The target was large ribosomal subunit protein uL13.

Target sequence: MKTFSAKPAEVKRDWYVVDAEGKTLGRLSTEIARRLRGKHKPEYTPHVDTGDYIVVVNAEKVRVTGNKEQDKIYYKHTGYIGNMKSISLGKLRDRRPELIIETAVKGMLPKNPLGRAMFRKLKVYAGPSHQHQAQQPKPLEI

Starting minibinder: PSLLEILFRILYYFREIAPGKSWDEAENFTRRMLAQIDAAEAAGSDPDDAPALRAMARWGLYEHREALENQ

Co-folded model of the target and the binder:
């Protein structure tokens, strides 16, 4: 054979857990996307999902602007932004802090069925707990 | 505006405002956000976060197009 290409039925997938606390959004989302796509693996094949499952905890504590306390997600505490105070608070209460990481990662994945399959392997949790203990995810330090 | 302010503007717009907006209006908003991200990056904002915010803005616009096409 002259060309290696991973076969979907033979892809082995690991589970990882990442703590978002203390991580910048840019570094976190970029590495998550890379691993969801399988680009970290030698068997990476562009038309095959060779990626892993990524569990993110403490998504509410991700930093946006780098290394300062004001970099934390705090739209729960931005109850006054000019003329948006009362209506924005009601709508902010319905917001999910997971959306920050989910949206950033989605934007870095292919915009096709393969990319949607990659995105389904991302499991994001606002707080410190997740629902994947049975899979025994391995710690991933980013 | 800071990258944090831009982040909130992007999330708020595509969740709360865009459903009632035309493609041209959503594209104009996205262009303004991308320009503000560029300006913040040029002013010394953390370079790690600017690509993530751009990805978020472009994804929001993409989803808006999909929603309009499915109506």
């Amino acid at each position: 054979m002259k060309t290696f290409s991973a076969k979907p039925a033979e892809v082995k997938r690991d589970w990882y857990v990442v703590d978002a606390e203390g991580k910048t959004l840019g570094r976190l989302s970029t590495e998550i996307a890379r691993r969801l796509r399988g680009k970290h693996k030698p068997e990476y094949t562009p038309h095959v999902d060779t990626g892993d499952y990524i569990v993110v905890v403490n998504a509410e504590k991700v930093r946006v602007t780098g290394n300062k306390e004001q970099d934390k997600i705090y739209y729960k505490h931005t109850g006054y932004i000019g003329n948006m105070k009362s209506i924005s608070l009601g709508k902010l209460r319905d917001r999910r802090p997971e959306l920050i990481i989910e949206t950033a990662v989605k934007g870095m994945l292919p915009k096709n069925p393969l990319g949607r399959a990659m995105f389904r392997k991302l499991k994001v949790y606002a707080g410190p707990s997740h629902q994947h203990q049975a899979q025994q995810p391995k710690p991933l330090e980013i | 505006p800071s990258l944090l302010e831009i982040l909130f503007r992007i999330l708020y717009y595509f969740r709360e405002i865009a459903p009632g907006k035309s493609w041209d209006e959503a594209e104009n908003f996205t262009r303004r956000m991308l320009a503000q991200i560029d300006a913040a990056e040029a002013a010394g904002s953390d370079p790690d976060d600017a690509p993530a915010l751009r990805a978020m803005a472009r994804w929001g616009l993409y989803e808006h197009r999909e929603a309009l096409e499915n109506q």

Every structure here was modeled, and every binding outcome was predicted from those models rather than measured.

Arginine in place of Leu3 and proline in place of Ala55 on the binder: predicted binding far down versus the parent, meaning the best design so far. Leu3 had grazed target Val64 and Thr65, while Ala55 had sat against target Gly107 and Met108. The variant had no reliable pose. Proline may have distorted helix 3, though its effect could not be separated from the arginine's.

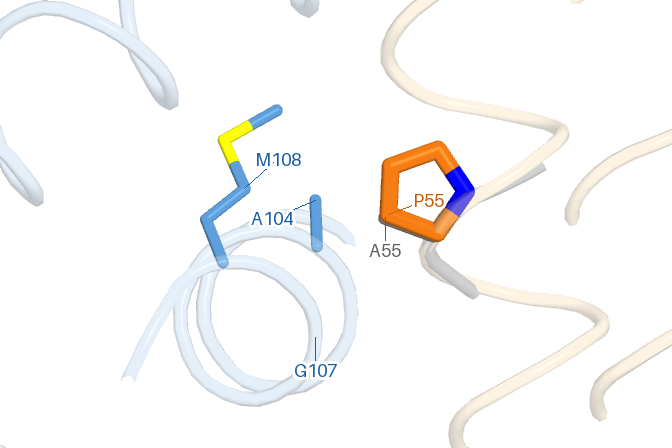
Proline in place of Ala55, overlaid on the parent's pose near target Ala104, Gly107 and Met108, with the old side chain gray, the new one orange and target residues blue. Dashes in these pictures mark polar contacts in a single prediction; the text counts only contacts that most of the models share.

What arginine in place of Glu16 produced was much weaker predicted binding. Glu16, in helix 1, had no consistent target contact, and the variant could not be placed confidently, so contacts did not explain this. Reversing a charge near basic target residues was one possible cause.

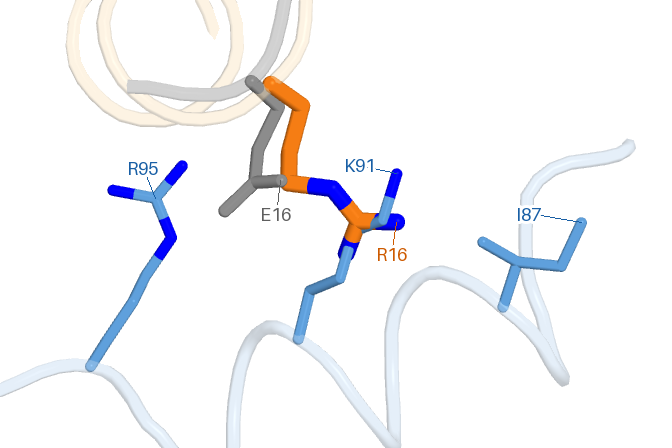
Arginine in place of Glu16, overlaid on the parent's pose near target Ile87, Lys91 and Arg95.

The modeled interface with arginine in place of Leu11 was likely far worse than the parent's. This helix 1 leucine had only brushed target Ile100, yet no dependable pose remained. A long, charged side chain probably suited that nonpolar surface poorly.

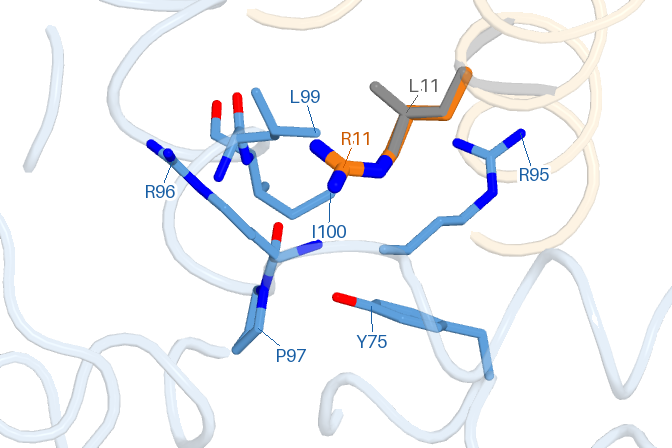
Arginine in place of Leu11, overlaid on the parent's pose near target Tyr75, Arg95, Arg96, Pro97, Leu99 and Ile100.

Asparagine in place of Leu4 sent predicted binding far below the parent's. Leu4, early in helix 1, had lightly touched target Val64 and Lys72, and the variant's placement was uncertain. Asparagine is polar and a poor helix former, so either packing or helix stability could have suffered.

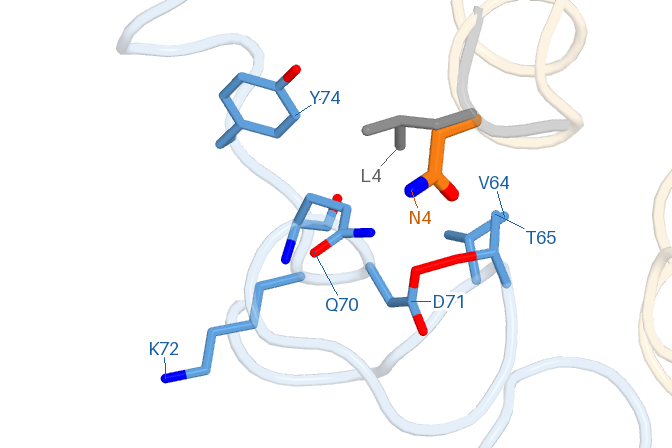
Asparagine in place of Leu4, overlaid on the parent's pose near target Val64, Thr65, Gln70, Asp71, Lys72 and Tyr74.

What tyrosines in place of both Asp48 and Asp49 produced was much weaker predicted binding, with no convincing pose. In helix 3, Asp48 had rested against target Gly26 and Arg27, forming a salt bridge with the latter. Asp49 had hydrogen-bonded to the target backbone at Leu25, Gly26 and Thr65. Bulky, neutral rings presumably could not reproduce what these compact carboxylates did.

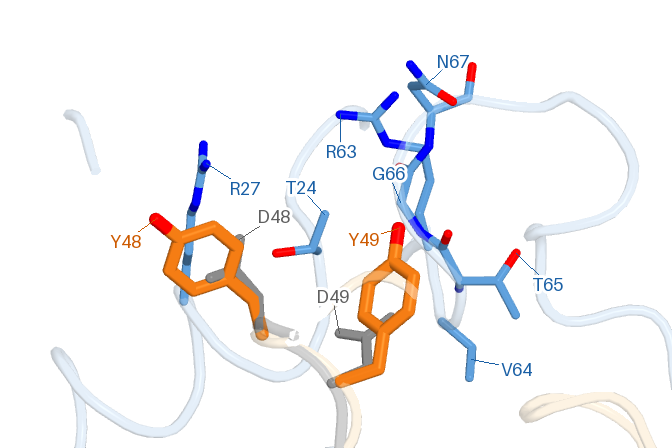
Tyrosines in place of Asp48 and Asp49, overlaid on the parent's pose near target Thr24, Arg27, Arg63, Val64, Thr65, Gly66 and Asn67.

With methionine in place of Leu3 and aspartate in place of Trp59, the computed interface was likely far poorer than the parent's. Leu3 had been a marginal contact, whereas Trp59, in helix 3, had lain across target Lys106, Gly107 and Lys111. No clear pose emerged. Losing that broad ring seemed the likelier cause, but neither edit was tested alone.

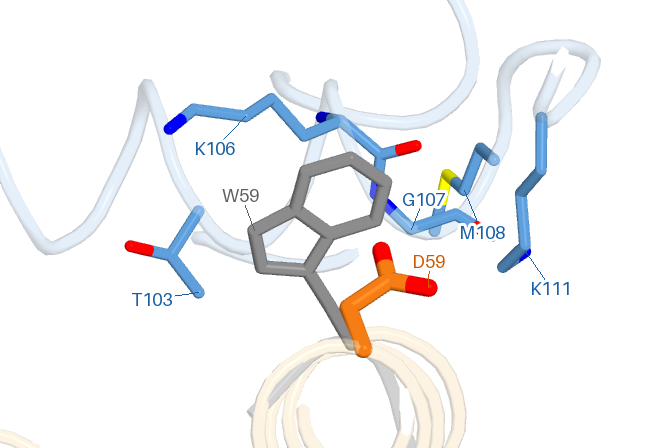
Aspartate in place of Trp59, overlaid on the parent's pose near target Thr103, Lys106, Gly107, Met108 and Lys111.

Proline in place of Glu16 on the binder: predicted binding sharply down versus the parent. There had been no steady contact to lose, yet the variant lacked a trustworthy pose. Proline has no backbone amide hydrogen and may have disrupted helix 1. Like arginine, it also removed a potentially useful negative charge.

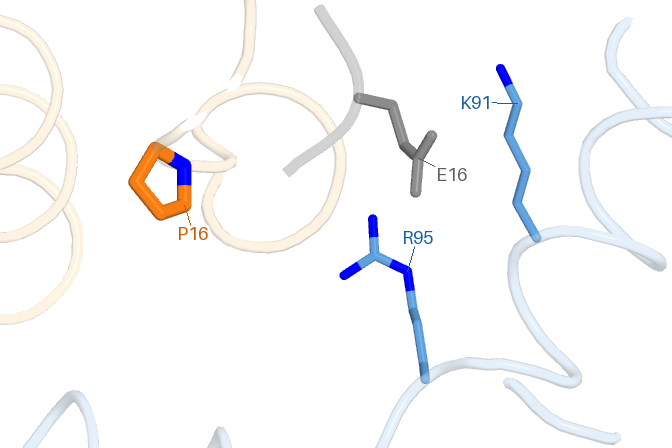
Proline in place of Glu16, overlaid on the parent's pose near target Lys91 and Arg95.

What serine in place of Met56 gave was far weaker predicted binding. Met56 had reached from helix 3 to Ile100, Thr103 and Ala104 on a target helix. The variant could not be positioned reliably, but serine was probably too short and polar to cover that largely hydrophobic patch.

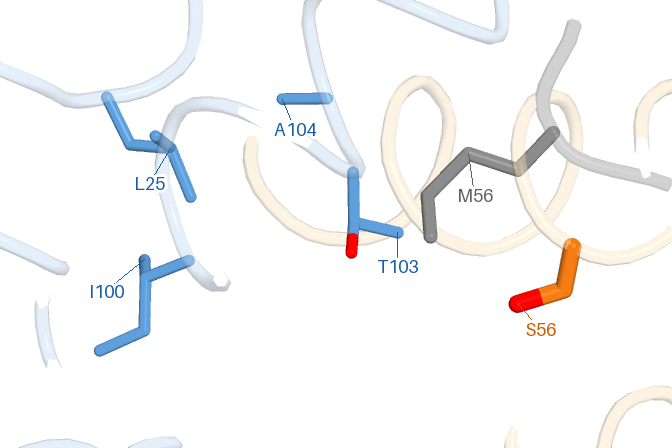
Serine in place of Met56, with target Leu25, Ile100, Thr103 and Ala104.

The modeled interface for methionine in place of Lys21 plus tyrosine in place of Trp59 was likely worse than the parent's. Lys21, in a loop, had no regular target contact, while Trp59 had covered target Lys106, Gly107 and Lys111. Tyrosine kept an aromatic ring, but with two edits and an uncertain pose, the decline could not be assigned to either.

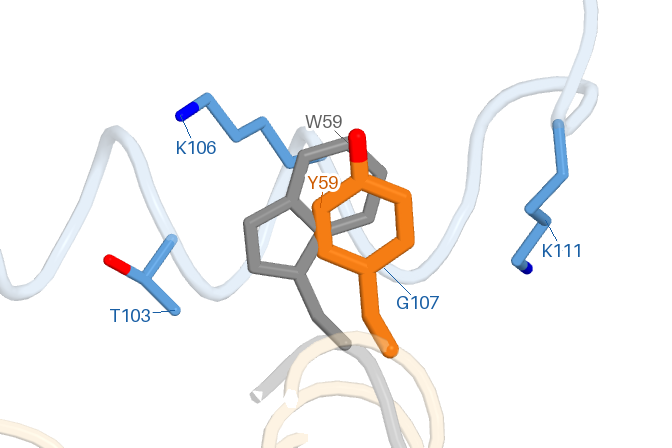
Tyrosine in place of Trp59, with target Thr103, Lys106, Gly107 and Lys111.

Alanine in place of Asp49 and tryptophan in place of Tyr62 took predicted binding far below the parent's, leaving no credible pose. Alanine's side chain cannot make the hydrogen bonds Asp49 had made to the target backbone. Tyr62, further along helix 3, had leaned on target Lys111, where a larger ring might have fitted badly. Either edit could have been responsible.

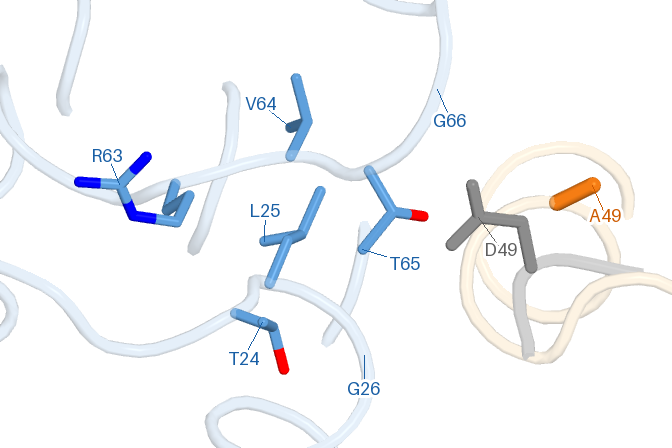
Alanine in place of Asp49, with target Thr24, Leu25, Gly26, Arg63, Val64, Thr65 and Gly66.

What glutamines in place of Leu11 and Trp59 produced was much weaker expected binding. Leu11's light touch on target Ile100 and Trp59's packing around target Gly107 gave way to an unresolved pose. Both edits traded hydrophobic surface for a polar amide, which plausibly loosened helices 1 and 3 from the target together.

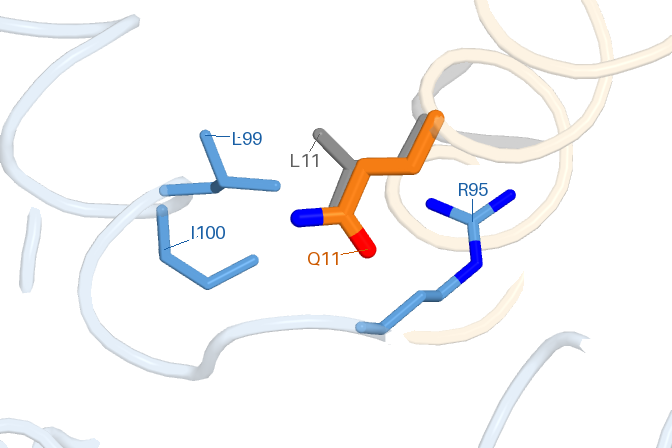
Glutamine in place of Leu11, overlaid on the parent's pose near target Arg95, Leu99 and Ile100.

The computed interface with tyrosine in place of Trp23 was likely better than the parent's. Neither residue at this helix 2 position touched the target consistently, so direct contacts did not account for the gain. The smaller ring may have changed how the binder's own helices settled together. This variant became the parent, carrying Tyr23 forward.

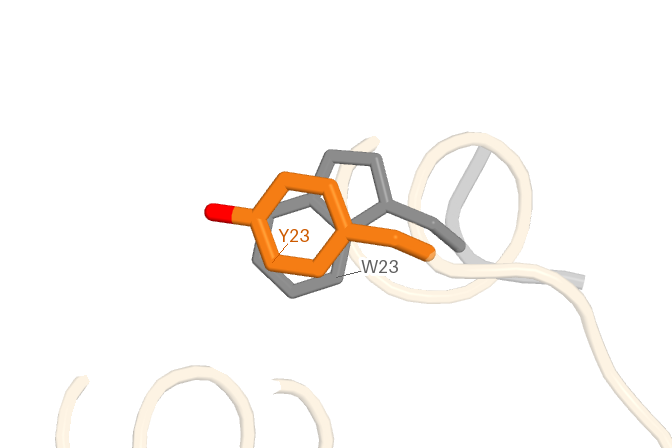
Tyrosine in place of Trp23, with no target residue close enough to draw.

Histidine in place of Asp46 on the binder: predicted binding down versus the new parent. This loop aspartate had skimmed target Thr24, Thr65 and Gly66, whereas histidine packed against Thr65. Elsewhere, binder Leu11 gained contact with target Leu92, but binder Asp48 lost its packing against target Arg27. That loss, or the removal of a negative charge, may have outweighed the added contacts.

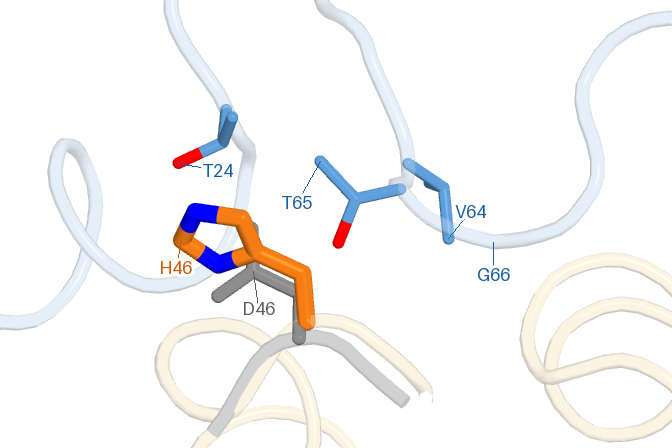
Histidine in place of Asp46, with target Thr24, Val64, Thr65 and Gly66.

What serine in place of Trp59 and glutamate in place of Tyr62 produced was far weaker predicted binding. In the parent, both rings had packed against target Lys111, and Tyr62 had also hydrogen-bonded to its backbone. The variant had no dependable pose. An acid near a lysine can look attractive, but here it apparently could not make up for losing two aromatic side chains.

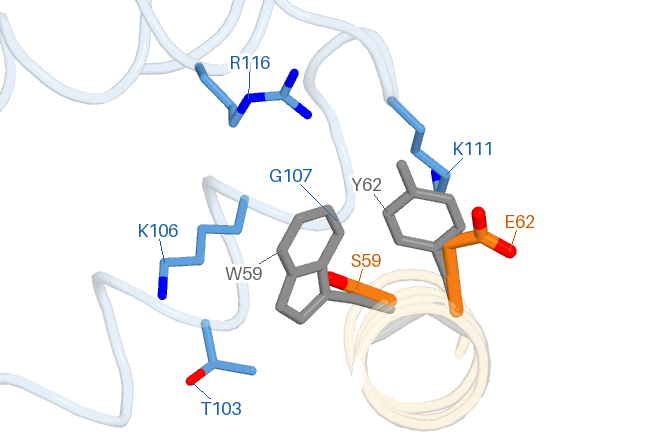
Serine in place of Trp59 and glutamate in place of Tyr62, overlaid on the parent's pose near target Thr103, Lys106, Gly107, Lys111 and Arg116.

With valine in place of Arg15 and alanine in place of Asp48, the modeled interface was likely far worse than the parent's. Arg15, in helix 1, had lain against target Leu92 and Leu99, despite the like charge of target Arg96 nearby, and valine reached only Leu92. Ala48 still touched target Gly26 and Arg27 but could not form the salt bridge. Binder Tyr12 picked up a contact with target Ser88. The shorter reach, the lost charge pair or both probably outweighed that gain.

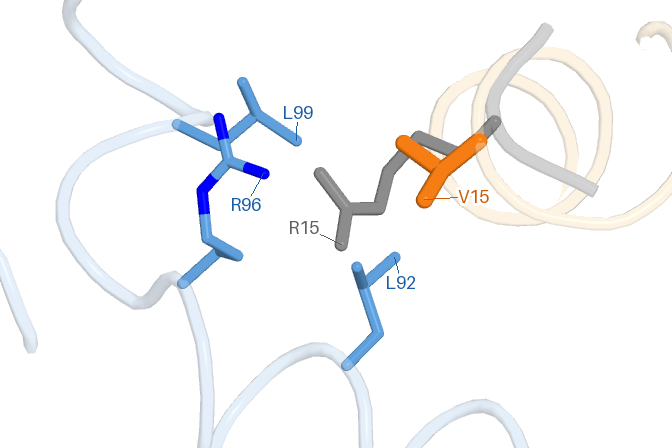
Valine in place of Arg15, with target Leu92, Arg96 and Leu99.

Alanine in place of Leu11 and lysine in place of Asp46 left predicted binding far below the parent's, with no reliable placement. In this parent, Leu11 had nestled against target Leu99, Ile100 and Thr103, a patch alanine was probably too small to fill. Lysine also reversed the loop's charge beside target Thr65, so the cause remained ambiguous.

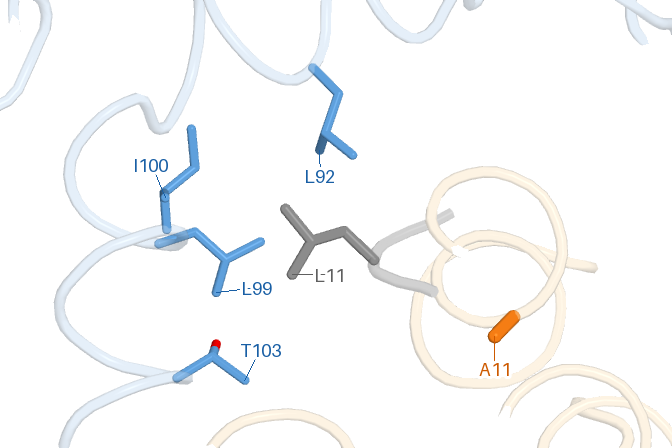
Alanine in place of Leu11, overlaid on the parent's pose near target Leu92, Leu99, Ile100 and Thr103.

What tryptophan in place of Leu11 produced was much weaker computed binding, again without a settled pose. Hydrophobicity alone was apparently not enough against target Leu99, Ile100 and Thr103, where the large, rigid ring may have crowded the interface. Together with the arginine, glutamine and alanine variants, this suggested a preference for a nonpolar side chain of about leucine's size.

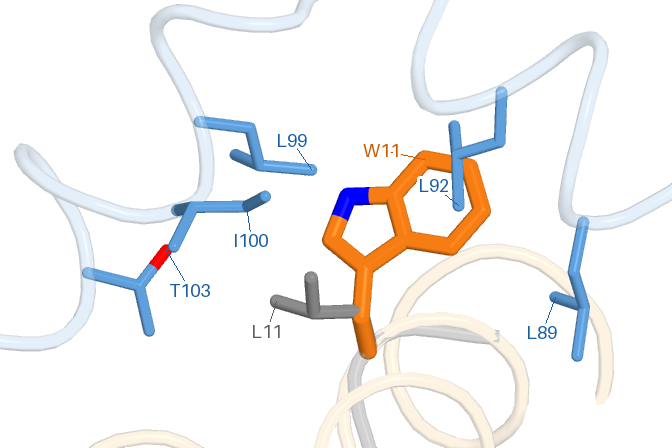
Tryptophan in place of Leu11, overlaid on the parent's pose near target Leu89, Leu92, Leu99, Ile100 and Thr103.

The predicted interface for phenylalanine in place of Pro51 plus tyrosine in place of Trp59 was likely far better than the parent's. Pro51, in helix 3, had made no lasting target contact, whereas Phe51 packed against target Met108. Tyr59 kept the contacts with target Lys106 and Gly107 but not Lys111, and binder Arg15 lost its contact with target Leu92. Aromatic rings pair well with methionine, and removing proline may have steadied the helix. Still, Phe51 was never tried alone, and Tyr59 had otherwise appeared only in the poorer pairing with Met21, so the credit belonged to the pair. Both edits were carried forward.

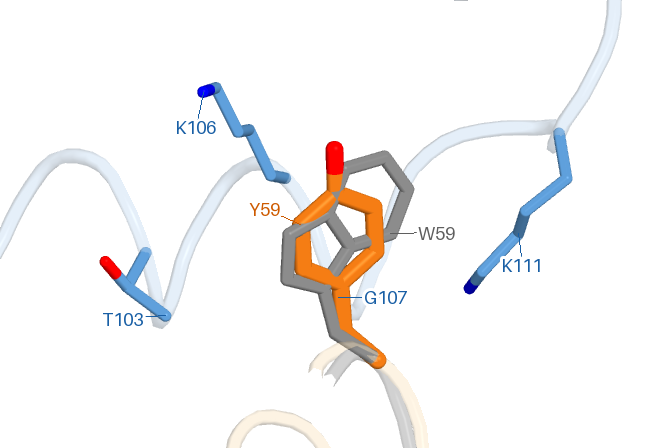
Tyrosine in place of Trp59, with target Thr103, Lys106, Gly107 and Lys111.

Tryptophan in place of Glu16 and leucine in place of Tyr59 on the binder: predicted binding far down versus the parent, and no convincing pose. Leucine lacked the flat ring that had rested on target Lys106 and Gly107. However, Glu16 had already been sensitive to replacement despite having no steady contact, so either edit might have done the damage.

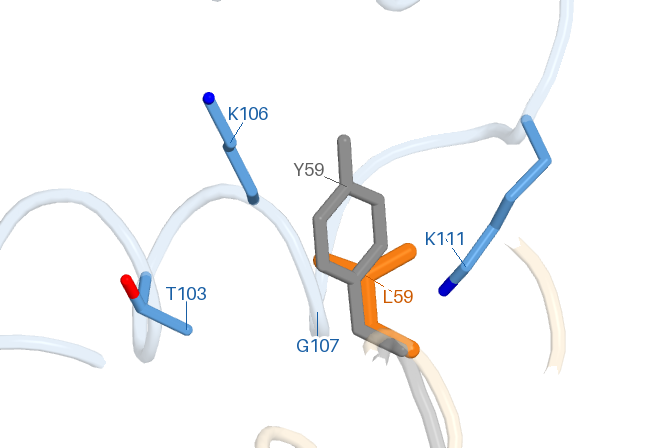
Leucine in place of Tyr59, overlaid on the parent's pose near target Thr103, Lys106, Gly107 and Lys111.

The best design overall had tyrosine in place of Trp23, phenylalanine in place of Pro51 and tyrosine in place of Trp59. Its interface was modeled confidently, and its predicted binding ranked far above the starting design's.

Final sequence: PSLLEILFRILYYFREIAPGKSYDEAENFTRRMLAQIDAAEAAGSDPDDAFALRAMARYGLYEHREALENQ

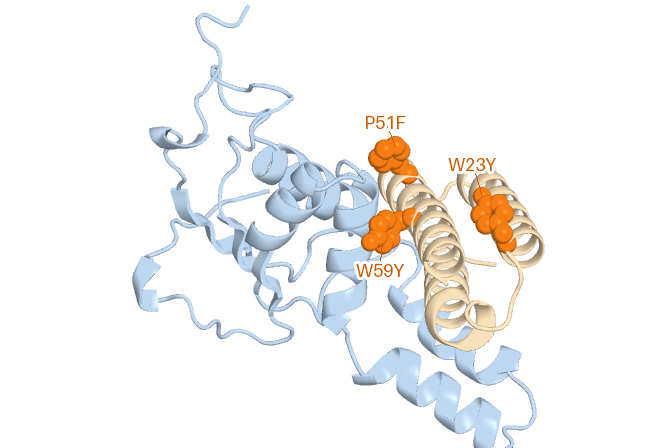
The whole final complex, with the target pale blue, the binder pale orange and the side chains that differ from the start as orange spheres.

For this target, the predictions favored a mostly hydrophobic face on two binder helices, with an acidic anchor. On helix 1, Leu4, Leu7, Phe8 and Tyr12 met target Val64, Ile100, Leu92 and Ser88, respectively. Target Leu99 was best served by a medium-sized nonpolar residue at binder position 11 and, more tentatively, a long side chain at 15.

On helix 3, they favored aspartates at 48 and 49, the latter hydrogen-bonding to the backbone of target Leu25, Gly26 and Thr65. The preferred packing put a small Ala55 against target Gly107, a long, nonpolar Met56 against target Thr103 and Ala104, and aromatic rings at binder positions 51, 59 and 62 along the target stretch from Lys106 to Lys111. Away from the main contacts, Tyr23, Glu16 and Asp46 were preferred in the binder.

The predictions argued against introducing proline into the contacting helices, putting polar residues at binder positions 4, 11 or 56, and oversizing position 11. On the evidence of paired edits only, they also argued against removing the acids at 48 and 49 or giving up the ring at 59.